Biochemist: The starting design is a 94-residue minibinder against an STIV orfB116 family protein from Metallosphaera sp.

The target sequence is: MTTYVSNSFSLGMIPSGGLLSVVPITKDDFCSAITDGKSIIGHPATAQVLTTMCQKEVKVNRQAVTLQKGDIVVVAQVLTRLDEGKVLSAEEVKQLVEQGKLTFMKVTLL

The binder starts as: SESLADRLIRLLDELIDLDASSRRAREILREAGRAVREIRREYPGKRIILAHVFGGKSHAEDGLFDLLERASESDDDEIIEELKRRVARVMRGQ

Predicted complex (target, then binder):
């Protein structure tokens, strides 16, 4: 069983078919998963926002993954454009979460 | 041994090819209904989505667990045929 940290979930991540459990999670739940999770985030601006939010390093590690049963993906969905070259403050990131422009979910392959 | 999820998927795949009124279809629906209840007990309050990748394209259907439970408790062939259509759409690209 592996926990991945991602900025997206794609059905291409499952082998050929399966049942997925999907649940919204809080910011705190997402940040707790980073400690032992494997980052597959490929976008540096996203990784920086999540690092600021969680006060834990989120690495850039673009990687194609095929899930195995029991694997978990914690997803941070950024629903707004992130400007390249801008480093958002902790307050600006907090506002994204409060405005619903940064949301989180947990996907499990059963 | 076979997980609950794999058993359910196997049962649904067989169901697609069966006449809704057949004895085997009814057996499958009873067994699938039990699997649904066990999965819901293990994952309380969570959305369960049947997903499949077919021919390089992705398919997913939300709400199948409610429909499956109704079909497992019903003599109405129309409910069973609706279940079959939705499962076939995901698993067969139909």
């Amino acid at each position: 069983m592996t926990t991945y940290v991602s900025n997206s979930f794609s059905l291409g991540m499952i082998p050929s078919g399966g049942l997925l459990s999907v649940v919204p999670i809080t910011k705190d739940d997402f940040c707790s998963a980073i400690t032992d999770g494997k980052s597959i985030i490929g976008h540096p601006a996203t990784a920086q926002v999540l690092t600021t939010m969680c006060q834990k390093e989120v690495k850039v590690n673009r990687q194609a993954v095929t899930l195995q049963k029991g694997d978990i993906v914690v997803v941070a969905q950024v629903l707004t454009r992130l400007d390249e070259g801008k480093v958002l403050s902790a307050e600006e990131v907090k506002q994204l979460v409060e405005q619903g422009k940064l949301t989180f979910m947990k996907v499990t392959l059963l | 041994s076979e997980s609950l999820a794999d058993r359910l998927i196997r049962l649904l795949d067989e169901l697609i090819d069966l006449d809704a009124s057949s004895r085997r279809a009814r057996e499958i629906l009873r067994e699938a209904g039990r699997a649904v209840r066990e999965i819901r007990r293990e994952y309380p309050g969570k959305r369960i989505i049947l997903a499949h990748v077919f021919g390089g394209k992705s398919h997913a259907e939300d709400g199948l667990f409610d429909l499956l439970e109704r079909a497992s408790e019903s003599d109405d062939d129309e409910i069973i045929e609706e279940l079959k259509r939705r499962v076939a759409r995901v698993m067969r690209g139909q």

How does it sit?

Structural biologist: All structures and binding outcomes here are computed, not measured. The binder's first strand runs along a target strand and adjoining loop, with backbone hydrogen bonds from binder R47, I49, A51 and V53 to target V22, L20, G18 and S16, respectively. Binder A5, I9, I48, L50 and F65 gather around target L19, and binder D6 forms a salt bridge with target K69.

Biochemist: Binder H52 rests against target S16 and G17 and hydrogen-bonds to the S16 backbone. Is binding better after H to S at position 52?

Structural biologist: Not better; predicted binding is about unchanged. Serine keeps the hydrogen bond without the packing, so the ring seems dispensable.

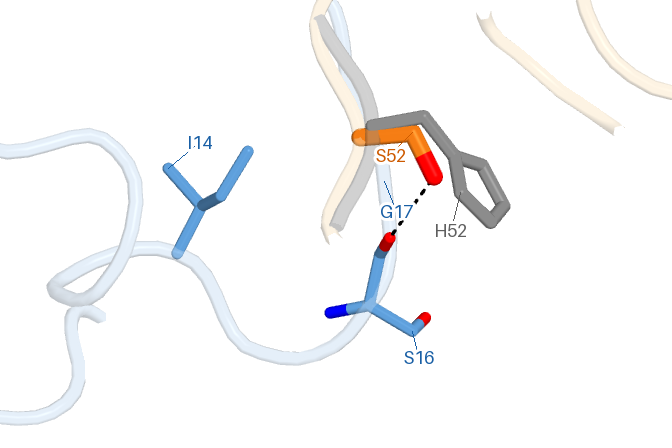
H to S at position 52, with the old side chain gray, the new one orange, and target I14, S16 and G17 blue. Only one of the repeated predictions is pictured each time, with dashes for its possible hydrogen bonds; a bond that most other predictions lack is treated as absent in the text.

Biochemist: Binder A51 packs against target L11 and L20. Does A to Q at position 51 damage the interface?

Structural biologist: Yes, binding likely suffers. The variant has no reliable placement on the target. A long polar side chain may fit poorly between those leucines.

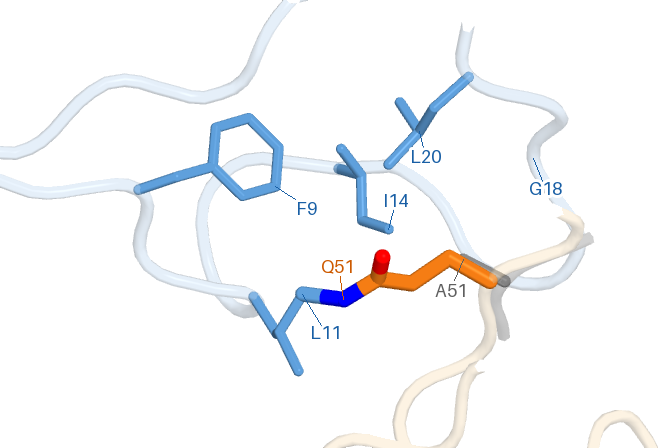
A to Q at position 51, with target L11, G18 and L20.

Biochemist: Binder L50 leans on target L19. How do you rate L to R at position 50 for affinity?

Structural biologist: Negative, most likely. No convincing bound arrangement emerges, perhaps because arginine brings charge into a hydrophobic cluster.

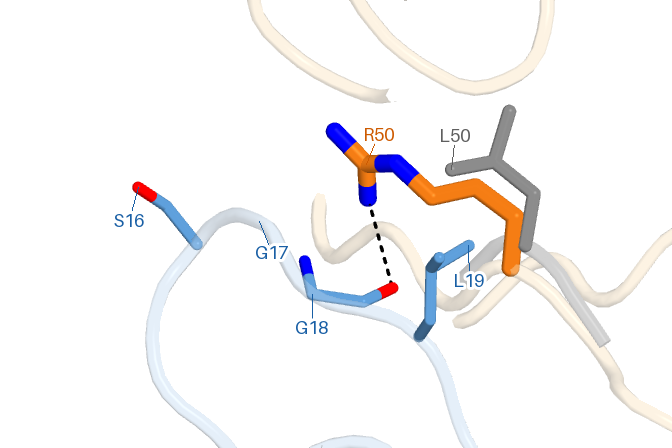
L to R at position 50, with target G18 and L19.

Biochemist: Binder S58, on the second strand, contacts target L11. Would S to L at position 58 loosen the hold?

Structural biologist: Yes, the predicted hold loosens, and the binder's placement becomes uncertain. Leucine could be too bulky here, even beside a hydrophobic partner.

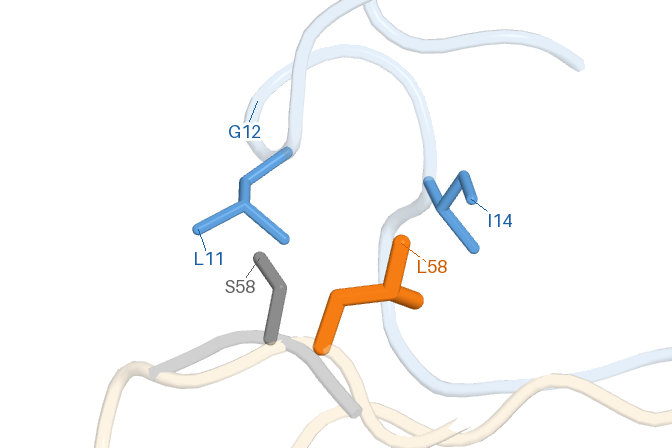
S to L at position 58, with target L11, G12 and I14.

Biochemist: Binder F65 reaches target L19 from the third helix. What is the effect of F to L at position 65 on affinity?

Structural biologist: About null, as modelled. Leucine makes no consistent target contact, which suggests that this contact with L19 contributes little.

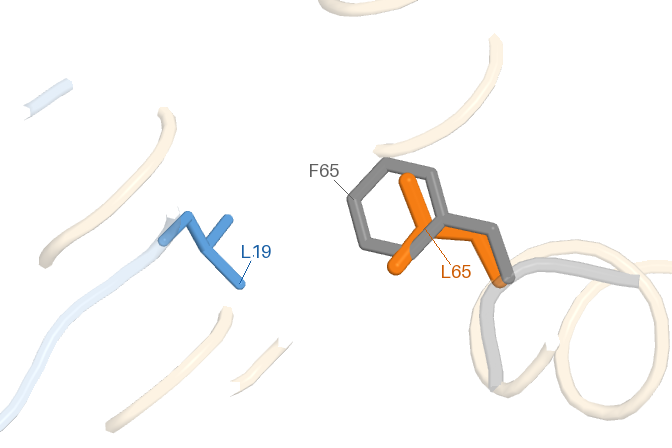
F to L at position 65, with target L19.

Biochemist: Binder I9, in the first helix, touches target G18 and L19. Would I to L at position 9 raise or lower binding?

Structural biologist: Neither, by prediction. Leucine gives up G18 but still covers L19, which appears sufficient.

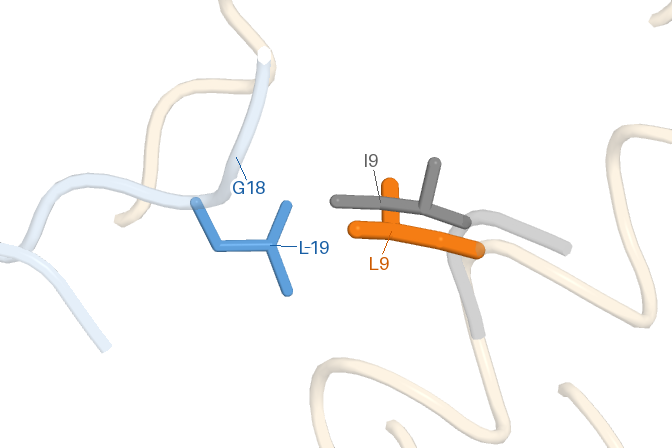
I to L at position 9, with target G18 and L19.

Biochemist: Binder A60, on the second strand, just grazes target L11. Is binding better after A to F at position 60?

Structural biologist: No, it's predicted to be worse. The binder finds no dependable position, possibly because the rigid ring lacks room.

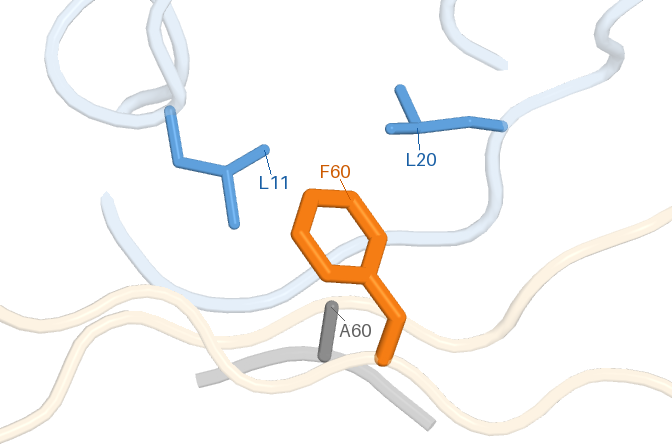
A to F at position 60, with target L11 and L20.

Biochemist: Binder K46, in a loop, lies against target V23 and near the like charge of target K106. Does K to M at position 46 damage the interface?

Structural biologist: No, binding is expected to hold about level. Methionine keeps the V23 contact and removes the charge, so that repulsion probably costs little.

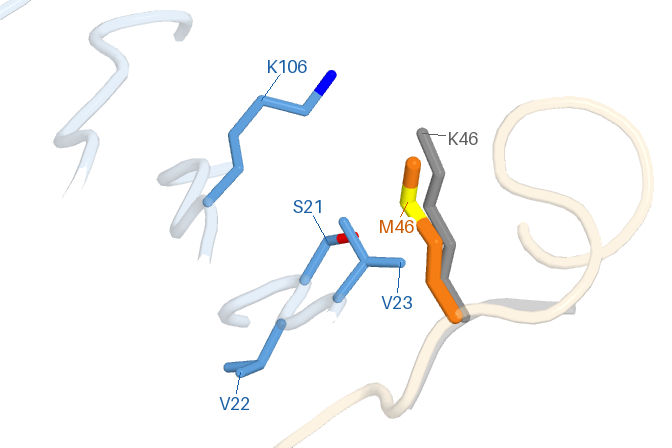
K to M at position 46, with target S21, V23 and K106.

Biochemist: Binder R47 pairs with target V22 through the backbone. How do you rate R to Q at position 47?

Structural biologist: Most likely null for predicted affinity. The hydrogen bond persists, presumably because it needs no particular side chain.

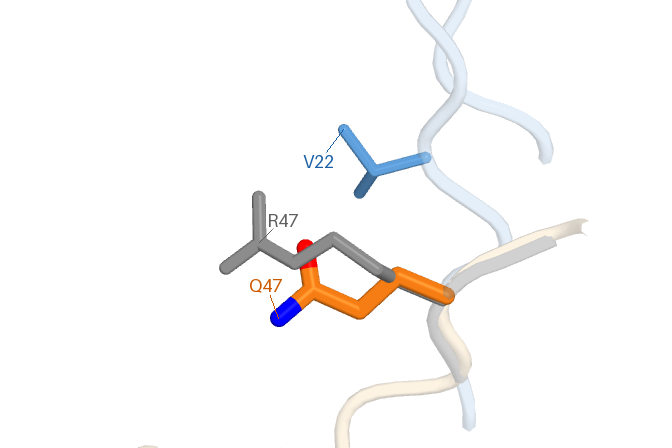
R to Q at position 47, with target V22.

Biochemist: Binder I39, in the second helix, only brushes target L19 and L110. Would I to F at position 39 loosen the hold?

Structural biologist: Yes, the modelled hold loosens, with no trustworthy bound structure. The ring might disturb the binder's own packing, but there are no contacts to settle that.

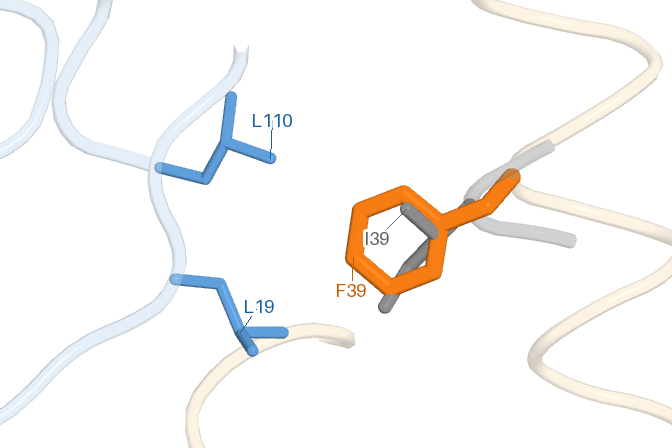
I to F at position 39, with target L19 and L110.

Biochemist: Back to binder L50, against target L19. Is the effect of L to F at position 50 positive, negative or null?

Structural biologist: Null, in the predictions. Phenylalanine still meets L19, though binder I48 loses its contact there. Taken with arginine, this suggests that hydrophobic character matters more than exact shape.

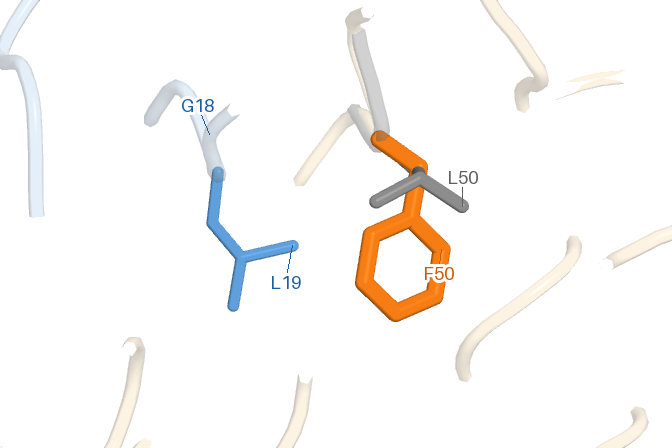
L to F at position 50, with target G18 and L19.

Biochemist: Binder S3, in a loop, lightly touches target K69. Would S to N at position 3 raise or lower binding?

Structural biologist: Neither; computed binding stays about level. Asparagine skims target K69 and L110, probably too lightly to matter. The baseline is still the starting design.

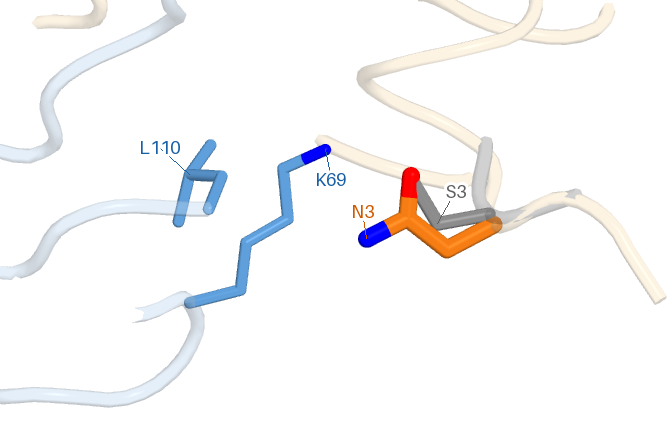
S to N at position 3, with target K69 and L110.

Biochemist: Back to binder K46, beside target V23 and K106. Is binding better after K to H at position 46?

Structural biologist: Yes, it's predicted to be far better, and this variant becomes the baseline. Histidine keeps the V23 contact and hydrogen-bonds to target S21, while binder Y43 also settles against S21. Since methionine removes the charge without benefit, these new interactions are the likelier explanation.

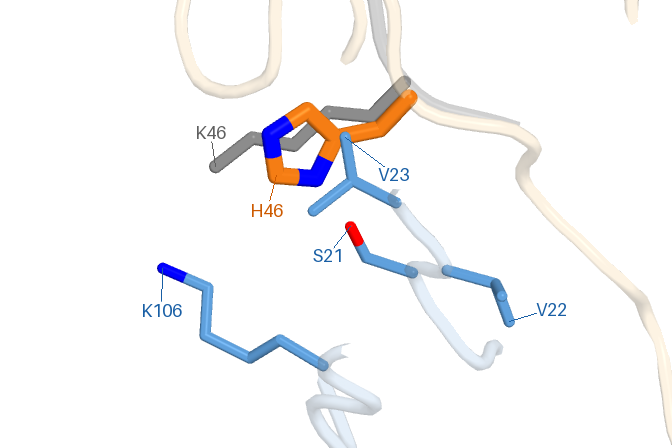
K to H at position 46, with target S21, V23 and K106.

Biochemist: In this baseline, binder A51 has just its backbone hydrogen bond to target G18. Does A to V at position 51 damage the interface?

Structural biologist: No, predicted binding holds about steady. Valine keeps that bond and contacts target L11, I14, G17, G18 and L20. Binder V53 gains packing against target S16, but binder H52 loses its hydrogen bond and packing around S16 and G17. Gains and losses may cancel, and alanine stays.

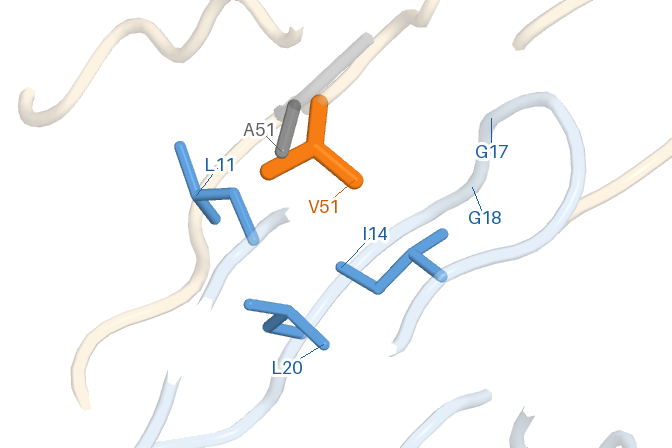
A to V at position 51, with target L11, I14, G17, G18 and L20.

Biochemist: Binder A5, in the first helix, nestles against target L19 and L110. How do you rate A to G at position 5?

Structural biologist: Strongly negative for predicted affinity. Glycine scarcely reaches either leucine, although binder L8 now meets target L19 and binder A51 meets target L11. Losing the methyl probably leaves a gap, and glycine may also destabilize the helix.

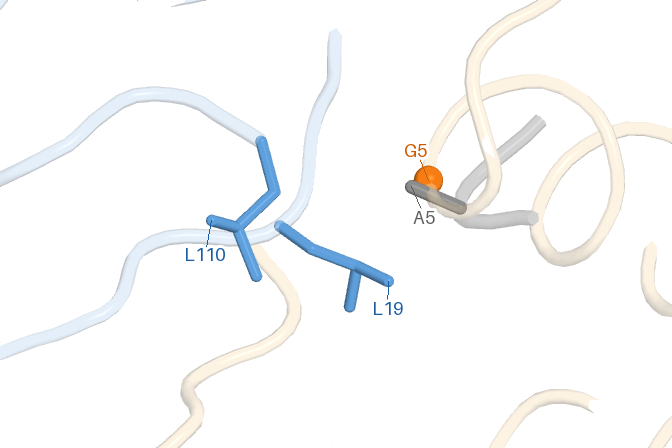
A to G at position 5, with target L19 and L110.

Biochemist: Binder I9 covers target G18 and L19. Would I to K at position 9 loosen the hold?

Structural biologist: Yes, it's expected to loosen. Lysine leaves L19 and only grazes target G17 and G18. With leucine tolerated, hydrophobic contact with L19 looks like this position's job.

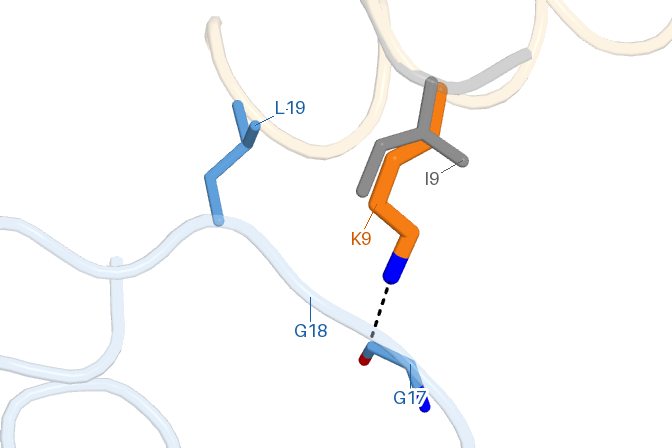
I to K at position 9, with target G17, G18 and L19.

Biochemist: Back to binder A5, against target L19 and L110. What is the effect of A to M at position 5?

Structural biologist: Negative, with a large predicted loss. Methionine still contacts both leucines, but binder Y43 loses its packing against target S21. The extra bulk may shift the neighboring interface; given glycine's result too, alanine seems a close fit.

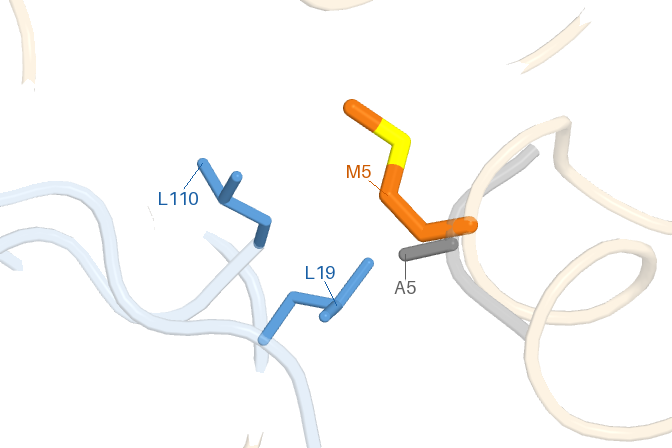
A to M at position 5, with target L19 and L110.

Biochemist: Binder A60 has that faint contact with target L11. Relative to the baseline, would A to I at position 60 raise or lower binding?

Structural biologist: Neither; it's expected to stay about the same, so alanine remains. Isoleucine packs against L11 and apparently fits where phenylalanine doesn't, but the added contact brings no clear gain.

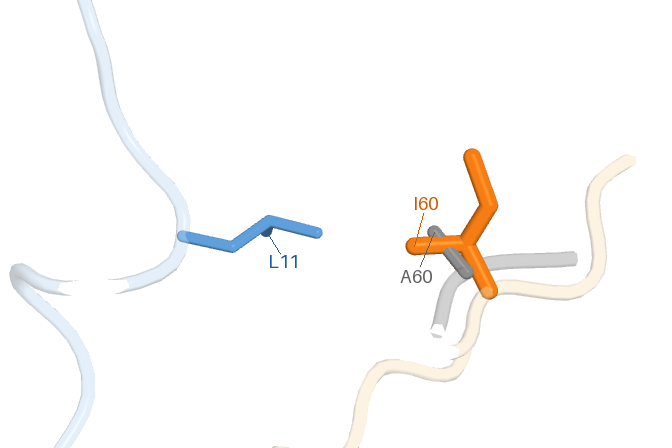
A to I at position 60, with target L11.

Biochemist: Binder V53 touches target I14 and shares a backbone hydrogen bond with target S16. Is binding better after V to N at position 53?

Structural biologist: Better, yes, by prediction, and the mutation joins the baseline. Asparagine keeps the S16 bond, contacts target L11, G12 and I14, and hydrogen-bonds to the backbones of G12 and I14. Binder H52 loses its hydrogen bond to S16, but the new interactions plausibly outweigh that, since an amide can engage backbone groups that valine's side chain cannot.

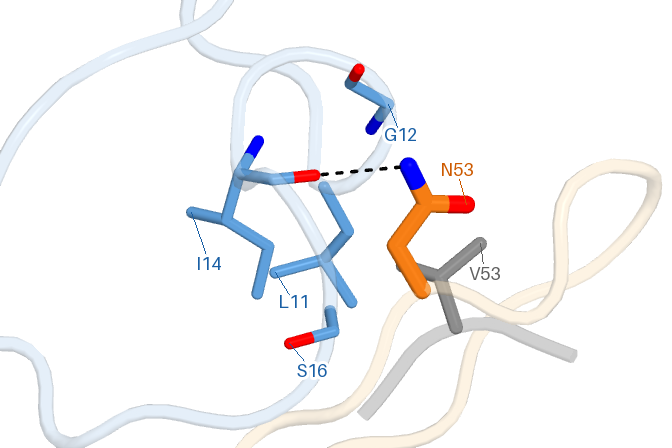
V to N at position 53, with target L11, G12, I14 and S16.

Biochemist: Which design is best overall?

Structural biologist: The one with K to H at position 46 and V to N at position 53. It is predicted to bind far better than the start, with a confidently modelled interface.

Its sequence is: SESLADRLIRLLDELIDLDASSRRAREILREAGRAVREIRREYPGHRIILAHNFGGKSHAEDGLFDLLERASESDDDEIIEELKRRVARVMRGQ

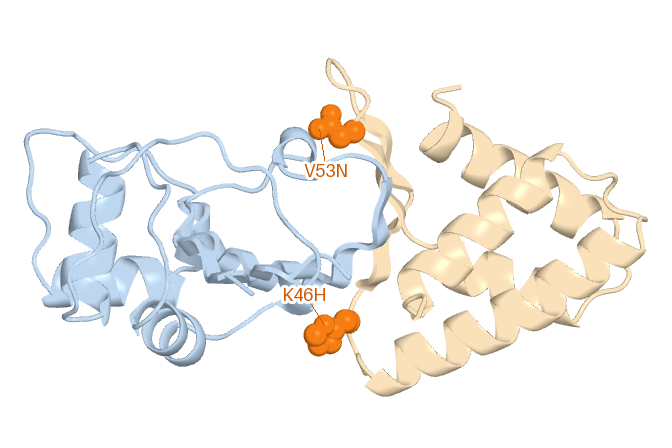
The final complex, with the target pale blue, the binder pale orange, and the changed side chains H46 and N53 as orange spheres.

Biochemist: So what does this target want from a binder?

Structural biologist: The predictions favor a strand that pairs with the target backbone through binder positions 47, 49, 51 and 53, with a hydrogen-bonding side chain at each end: histidine at 46 for target S21, and asparagine at 53 for the backbone of target G12 and I14. They also favor hydrophobic cover for target L19, with alanine at binder position 5, isoleucine or leucine at 9, and leucine or phenylalanine at 50. Binder D6, Y43 and I48 contact the target too, though no variant tests them.

They disfavor positive charge at binder positions 9 and 50, glycine or methionine at 5, glutamine at 51, leucine at 58, and phenylalanine at 39 or 60. Extra hydrophobic contact at 51 or 60 can be tolerated, but brings no predicted gain.